# Redesigning a nanobody against a Sesamum S-protein homolog

Our target was an S-protein homolog from Sesamum.

Target sequence: MRKYEVHVVNNLPERSPSLFVHCASKDQELINSTLSVHADYNWHFTMKFGATTIFFCRFWWGSKDKSFEVFNSKISYLCDWDGEIKDGICAWSVQEDGFYFANQIQPRGLRKMYGWT

Starting nanobody (both chains numbered sequentially, without antibody numbering): QVQLVESGGGLVQAGGSLRLSCAASGSISRILDSGWYRQAPGKQRELVAAIIRSGSTYYADSVKGRFTISRDNAKNTVYLQMNSLKPGDTAVYYCNLDEIYGNKLPEYWGQGTQVTVSS

Predicted starting complex, target first:
Amino acid sequence: MRKYEVHVVNNLPERSPSLFVHCASKDQELINSTLSVHADYNWHFTMKFGATTIFFCRFWWGSKDKSFEVFNSKISYLCDWDGEIKDGICAWSVQEDGFYFANQIQPRGLRKMYGWT
Amino acid sequence: QVQLVESGGGLVQAGGSLRLSCAASGSISRILDSGWYRQAPGKQRELVAAIIRSGSTYYADSVKGRFTISRDNAKNTVYLQMNSLKPGDTAVYYCNLDEIYGNKLPEYWGQGTQVTVSS
């Protein structure tokens, strides 16, 4: 079994429109509200070998939006997994020009994965 | 296969009101998010309003207090009530929705309905 935690962090400018986030899977409803600037919405789960777990999020910010899988089998390989005692960390930073990913909560060298639509 | 059909568009004087409807037809498993978007000639499509599965709503700043999104789950229909219309609201209005289907999230778009606001 592999353990993961997914983080969605609002790193938008403080004087900007509210960020509204809806995350879900086929079986589970997660955040469905505004997310305050600098807030870290996160959840933990355990995934059996061979299982497919997908979490979707949609983000609305002013007149912009974006929808994507914040966790899937490809993303799981990017998370910080050492195979010993640590959960895989899948951290998303929502920024003015798009969505950045890192395998740690306070990262250096974030990777931009998506832009706004 | 899901098809979305918008209706209720038209020509209206500034300060007037219109109500748009978006009816979903075909086989639908489970709607996750629905929204209204608009596109004026030569501009990018922009969000107007969204409503999620729980019923929570989000609005673009330019329409807050004037537009209201709502949903009738029995009819699989999403509405946009547009009040205090301005010439700047002139655009083609599109509805969209996301459907959870197995481990996939297909997205559907309507063909659009024209809204024209005259001075």

All the structures and binding effects you will meet here were predicted by computer, and none was measured.

## Step 1: Y58M/K104Y/L105V

We begin with Y58M/K104Y/L105V, which was predicted to be neutral. The binder's Tyr58 had rested on the target's Phe20 and Trp60 while hydrogen bonding to the backbone of Ser18 and Gly62. Methionine gave up those bonds but kept the aromatic neighbours. In CDR3, Tyr104 only grazed the target, while Val105 stayed on its Phe56 and added a backbone hydrogen bond to Glu69. Gains and losses may have cancelled, and the parent sequence stayed.

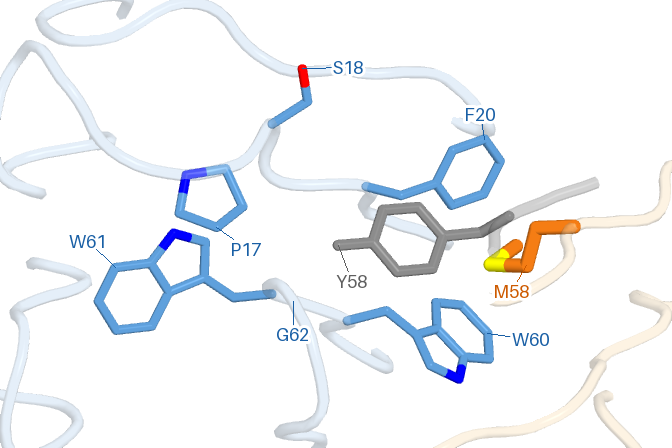
Y58M near the target's Phe20, Trp60 and Gly62, with the old side chain gray, the new one orange and target residues blue. Each close-up shows one of several predicted models, with close polar atoms joined by dashes; the text follows the consensus of the predictions, so the two can differ.

## Step 2: I52F

With I52F, the modelled interface deteriorated sharply. Ile52, in the binder's CDR2, had nestled among the target's Phe20, His22, Asn32 and Trp60. An aromatic ring sounds reasonable in that company, yet no reliable bound arrangement emerged. Perhaps the larger side chain could not be accommodated in this particular sequence.

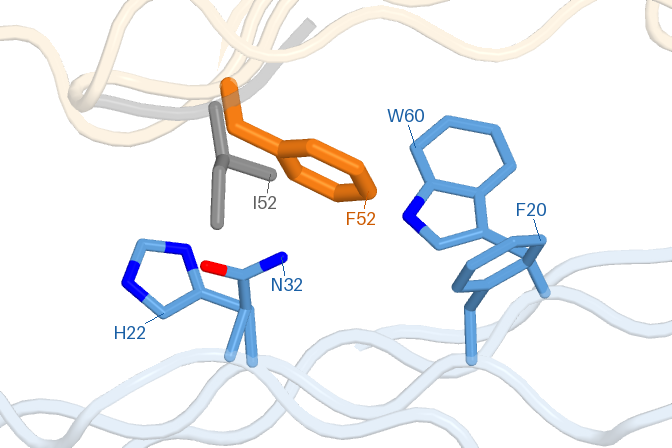
I52F beside the target's Phe20, His22, Asn32 and Trp60.

## Step 3: I52L/N96W/L105V

I52L/N96W/L105V ranked worse than the parent sequence. The binder's Leu52 no longer reached the target's Trp60, although its new Trp96 lay against Trp60 and Arg58, and Val105 kept hold of Phe56. The framework residue Leu47 also lost the target's Ser63. The bulky tryptophan may have shifted the fit, but we cannot separate the three changes.

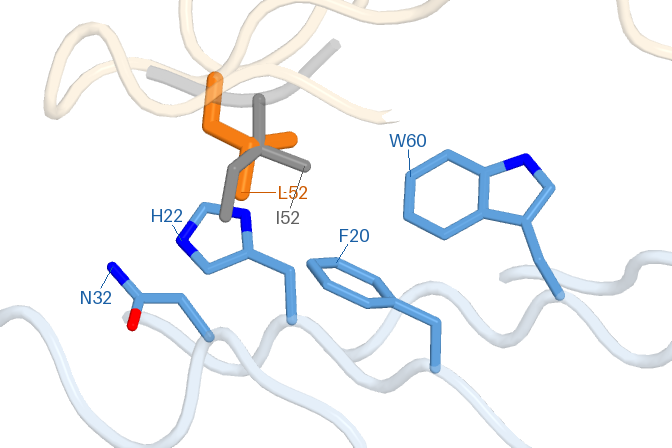
I52L with the target's Phe20, His22, Asn32 and Trp60.

## Step 4: N103D

N103D left the ranking essentially unchanged. In the binder's CDR3, aspartate leaned on the target's Ile54 just as asparagine had. The two are nearly the same shape, and the added charge formed no salt bridge, which may explain the indifference.

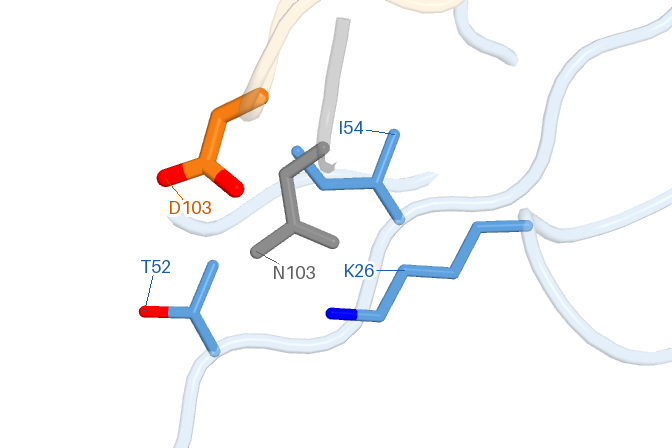
N103D near the target's Lys26, Thr52 and Ile54.

## Step 5: L32F/N96V/E107W

L32F/N96V/E107W was predicted to diminish binding. Phe32 in CDR1 covered the same target residues as leucine, His22 and Ala24, while Val96 made no lasting contact. Now watch the target's Arg58: it traded a salt bridge with the binder's Glu107 for contact with tryptophan, and lost its hydrogen bond to the binder's Tyr37. A new bridge from Asp33 of the binder apparently did not compensate.

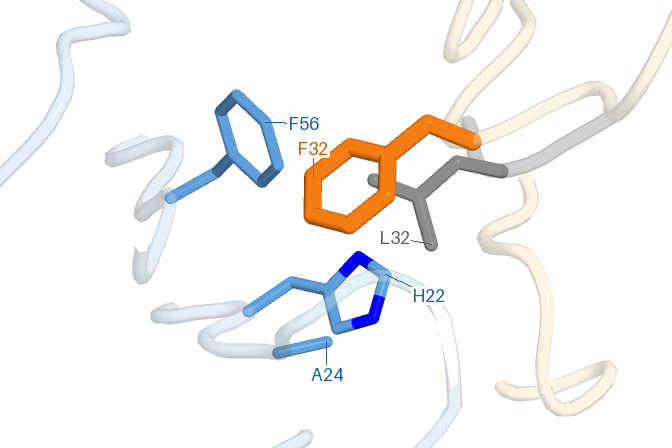
L32F beside the target's His22, Ala24 and Phe56.

## Step 6: R30K/R53N/Y58R

The combination R30K/R53N/Y58R was predicted to be deleterious. The binder's Lys30 lacked arginine's hydrogen bond to the backbone of target Lys26, and Asn53 reduced a salt bridge with target Glu29 to a hydrogen bond. At binder position 58, arginine still touched the target's Phe20 and Trp60 but lost tyrosine's backbone bonds. Placing a charge against those rings may have added to the cost.

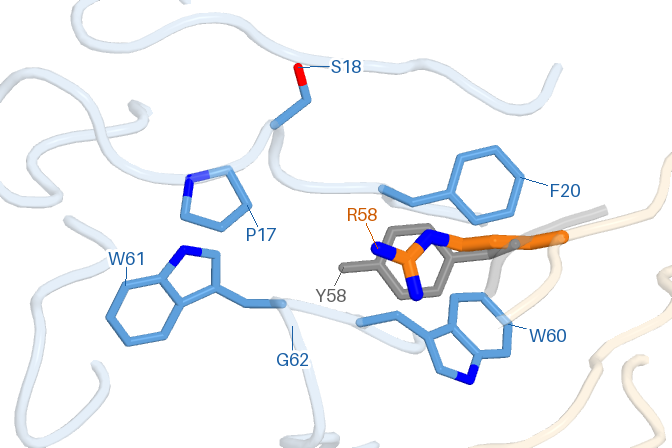
Y58R near the target's Ser18, Phe20, Trp60 and Gly62.

## Step 7: R30N

With R30N alone, the modelled interface improved, and this became the parent sequence. Curiously, the binder's Asn30 only brushed the target's Lys26, giving up arginine's backbone hydrogen bond. But the binder's Arg53 now bonded to the backbone of target Ser25 and Lys26. Removing a positive charge near that lysine may have helped, although the same Arg53 bonds had appeared in step 4 without benefit.

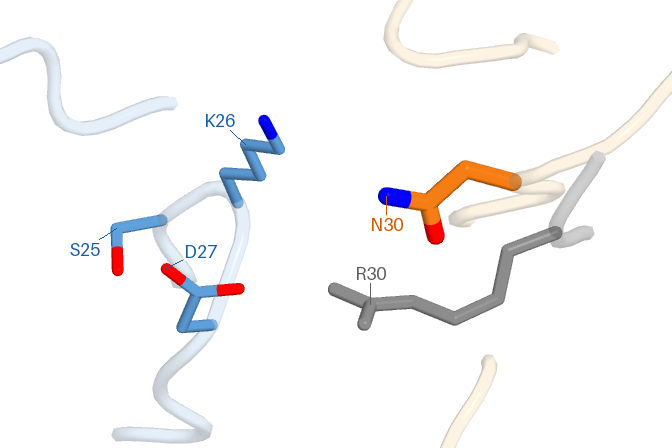
R30N next to the target's Ser25, Lys26 and Asp27.

## Step 8: I52F

On the new parent sequence, I52F ranked far worse. The binder's Ile52 had been touching the target's His22, Asn32 and Trp60, and with phenylalanine the complex could not be placed with confidence. Asn30 was evidently not enough to make the ring acceptable.

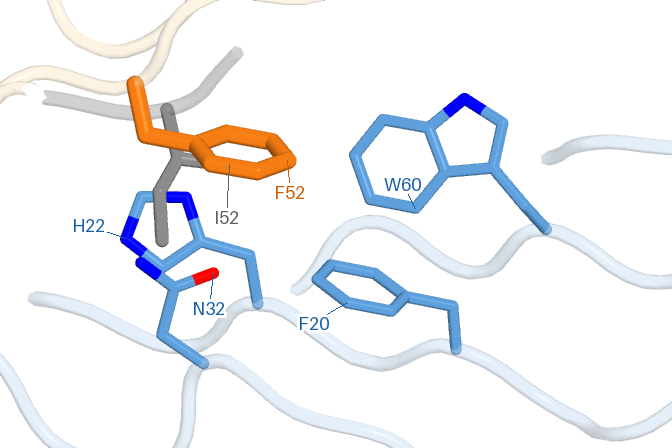
I52F among the target's Phe20, His22, Asn32 and Trp60.

## Step 9: S34R/I52F/N103G

S34R/I52F/N103G was predicted to be strongly deleterious, leaving no trustworthy complex to inspect. The binder's Ser34 had made no stable contact, and glycine removed the side chain that touched target Ile54. Since I52F had done comparable damage alone, we learn little about its companions.

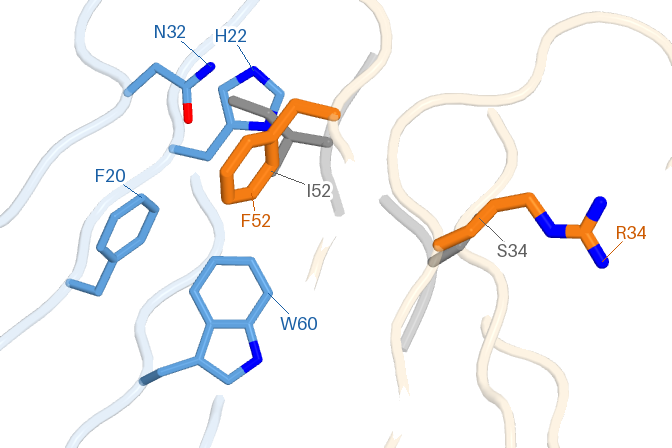
I52F and S34R, shown with the target's Phe20, His22, Asn32 and Trp60.

## Step 10: D98E

D98E was predicted to be neutral and was not kept. In the binder's CDR3, the longer glutamate preserved aspartate's salt bridge with target Arg58, lay along that arginine and reached Ser67 with a hydrogen bond. Notice that extra contacts need not bring a better prediction.

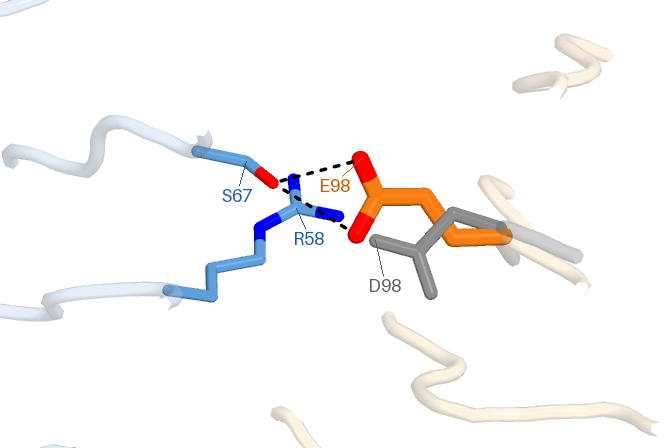
D98E with the target's Arg58 and Ser67.

## Step 11: L32F/D33E/N103S

The modelled interface deteriorated greatly with L32F/D33E/N103S. The binder's Phe32 spread from the target's His22 onto Ala24, Phe56 and Cys57. Glu33 kept the salt bridge to target Arg58 but lost His22, and Ser103 only skimmed target Ile54. Those modest losses do not readily explain so large a drop.

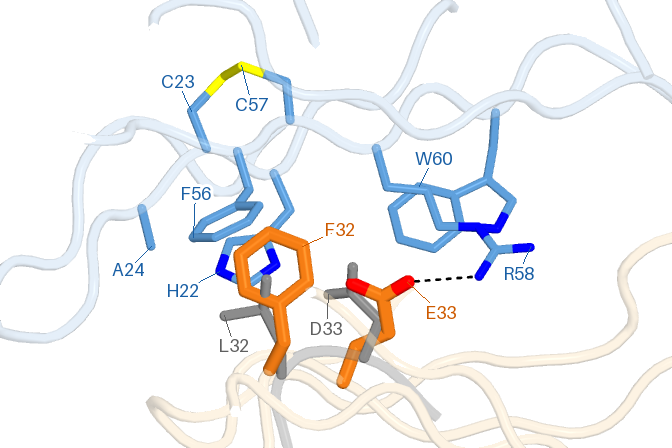
L32F and D33E near the target's His22, Phe56, Arg58 and Trp60.

## Step 12: S54K/S56A/E107D

S54K/S56A/E107D made no appreciable difference to the ranking. In CDR2, Lys54 stayed against the target's Glu29 but lost serine's hydrogen bond to Asn32, and Ala56 remained marginal. The shorter Asp107 dropped the salt bridge to target Arg58, but also escaped the like charge of target Asp65, so those effects may have balanced.

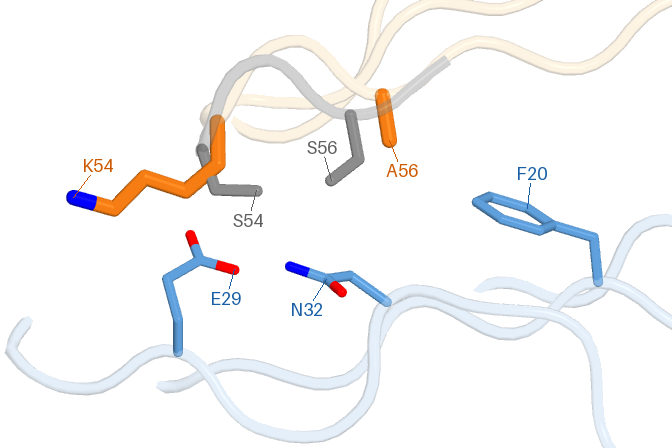
S54K and S56A beside the target's Phe20, Glu29 and Asn32.

## Step 13: L32I/Y58S/L105G

L32I/Y58S/L105G was predicted to diminish binding severely, and gave no dependable binding mode. The binder's Leu32 had touched target His22, its Tyr58 had covered Phe20 and Trp60, and its Leu105 had met Phe56. Serine and glycine stripped away much of that nonpolar surface, a plausible cause, though no change was isolated.

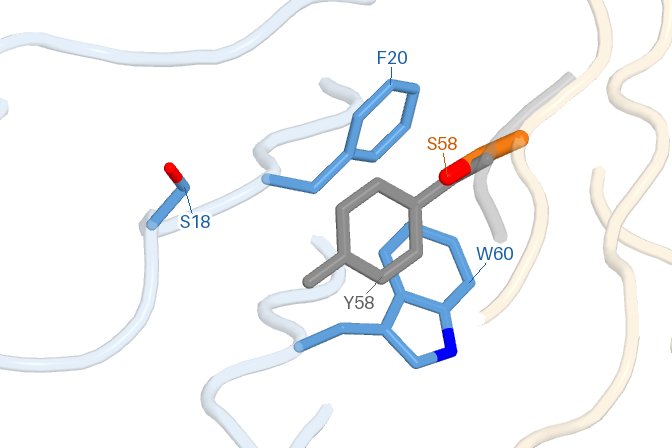
Y58S with the target's Ser18, Phe20 and Trp60.

## Step 14: D33N/N103R/E107Y

D33N/N103R/E107Y ranked level with the parent sequence. The binder's Asn33 retained the hydrogen bond to target His22, Arg103 lay on target Thr52 and Ile54, and Tyr107 only grazed target Thr117. The target's Arg58 lost its salt bridges from binder positions 33 and 107, suggesting that neither was essential while the binder's Asp98 remained.

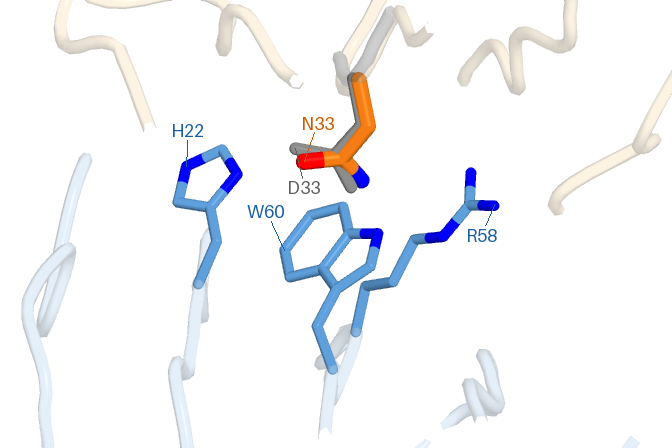
D33N beside the target's His22, Arg58 and Trp60.

## Step 15: N30D/N96D/I100L

N30D/N96D/I100L ranked far worse. The binder's Asp30 made no persistent contact, and its Arg53 lost the bond to the backbone of target Lys26. Yet Asp96 gained a salt bridge to target Arg58, and Leu100 extended from target Phe56 to Ser25 and Lys26. Crowding another acid around that arginine may have been costly, but the contacts leave the cause open.

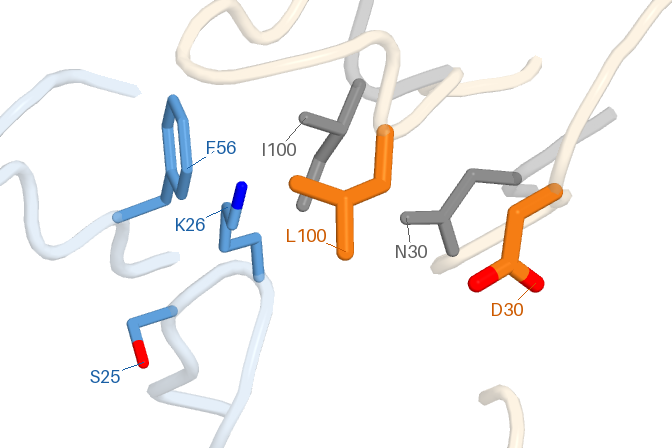
I100L and N30D near the target's Ser25, Lys26 and Phe56.

## Step 16: I52F/D98E/P106A

I52F/D98E/P106A was predicted to boost binding, and all three changes entered the parent sequence. This time the binder's Phe52 settled against the target's Phe20 as well as His22, Asn32 and Trp60. Glu98 hydrogen bonded to target Ser67 in place of the bridge to Arg58, while position 106 stayed out of contact. The framework's Gln44 picked up target Ser63, and the binder's Leu32 and Asp33 let go of target His22.

Why was the ring accepted now? Recall that I52F alone had been very damaging and D98E alone neutral. Removing the proline may have let CDR3 relax and the binder reseat, but P106A was never tried alone, so the credit belongs to the combination.

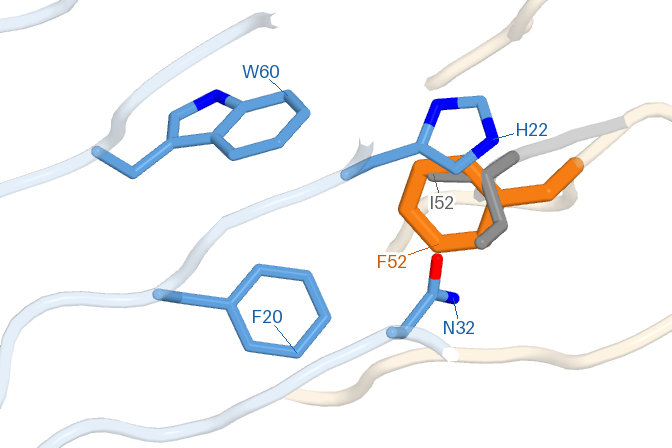
I52F set against the target's Phe20, His22, Asn32 and Trp60.

## Step 17: Y58L/E98L/E99Q

Y58L/E98L/E99Q was predicted to be beneficial and became the parent sequence. The binder's Tyr58 had by now been touching only target Phe20, whereas leucine reached Trp60 too. Leu98 exchanged a hydrogen bond to target Ser67 for close contact with Ser67 and Arg58, whose long stem can suit a nonpolar neighbour. Gln99 made no regular contact. Better packing is a reasonable explanation, though two negative charges also disappeared.

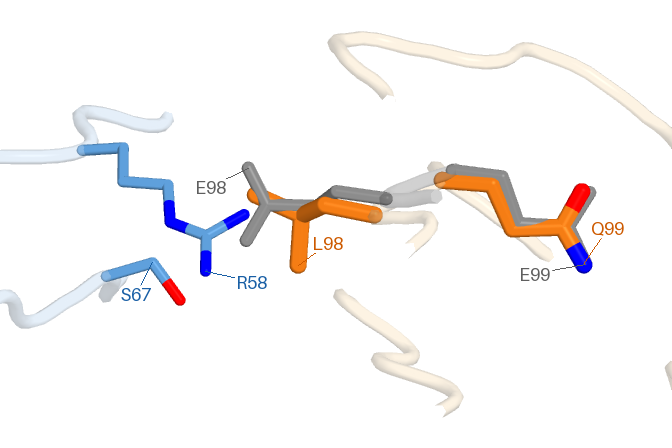
E98L and E99Q with the target's Arg58 and Ser67.

## Step 18: L58P

L58P had little effect on the ranking and was not adopted. At this CDR2 position, proline lost the target's Trp60 and only brushed Phe20, while the binder's Ile100 gained target Lys26. The contacts do not explain the tolerance, but they warn us against calling Leu58 indispensable.

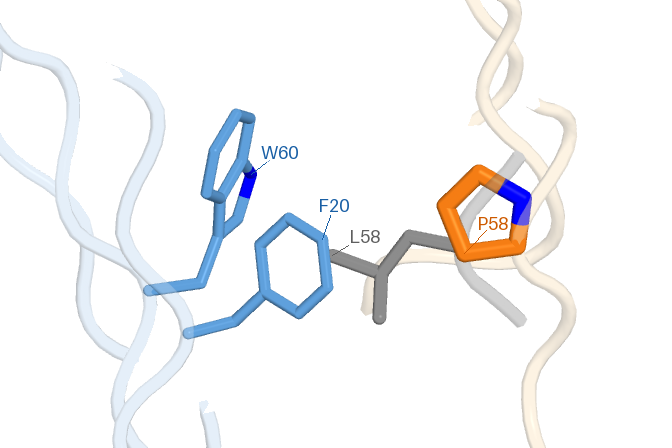
L58P beside the target's Phe20 and Trp60.

## Step 19: L32F/R53K/S54A

L32F/R53K/S54A was predicted to be neutral, so the parent sequence stood. The binder's Phe32 kept target Phe56 and added His22, Cys23, Ala24 and Cys57. Meanwhile, Lys53 lost arginine's salt bridge to target Glu29 and its backbone hydrogen bonds, and Ala54 also left Glu29. Broader packing may have offset the polar losses.

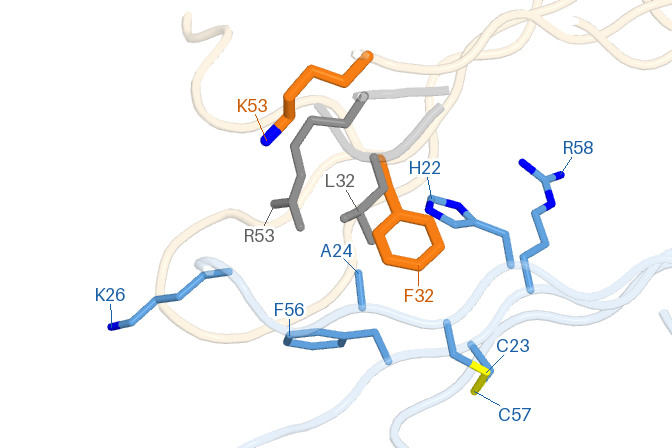
L32F and R53K near the target's His22, Ala24, Lys26 and Phe56.

## What the target wants from a binder

The best design came from step 17. It ranked far better than the start, had a confidently predicted interface, and carried R30N/I52F/Y58L/D98L/E99Q/P106A.

Final sequence: QVQLVESGGGLVQAGGSLRLSCAASGSISNILDSGWYRQAPGKQRELVAAIFRSGSTLYADSVKGRFTISRDNAKNTVYLQMNSLKPGDTAVYYCNLLQIYGNKLAEYWGQGTQVTVSS

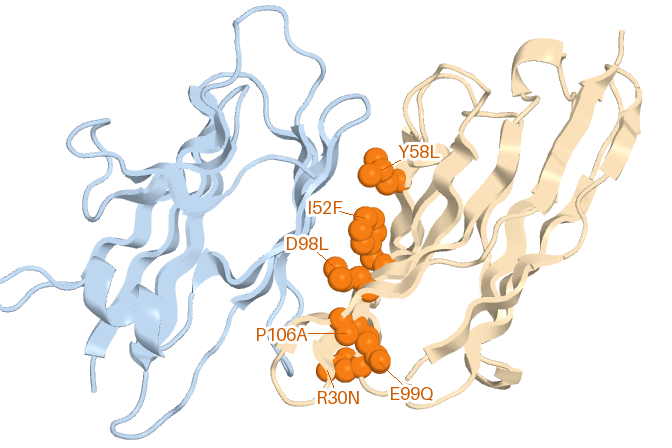
The whole final complex, with the target pale blue, the binder pale orange and side chains that differ from the start as orange spheres.

So what should you take away? The predictions favored nonpolar cover for the target's Phe20 and Trp60, supplied by the binder's Phe52 and Leu58, with Leu47 also on Trp60. Phenylalanine at 52 was favored only once positions 98 and 106 had changed. The target's Phe56 likewise drew hydrophobic partners, the binder's Leu32, Ile100 and Leu105.

Around the target's Arg58, the predictions favored a mixture: salt bridges from the binder's Asp33 and Glu107, hydrogen bonds from its Tyr37 and Asn96, and packing from its Leu98. Not every salt bridge was needed. At the target's loop from Ser25 to Glu29, they favored a small, neutral Asn30 on the binder, with Arg53 bonding to the backbone and pairing with Glu29, although that arginine was replaceable alongside other changes. The binder's framework contributed too, with Gln44 on target Ser63 and Arg45 paired with target Asp65.

The predictions argued against installing Phe52 on its own, and against shrinking binder positions 58 and 105 to serine and glycine together. Every replacement of the binder's Asn96 also ranked worse. Those last two warnings came only from combined changes, so treat them as tentative.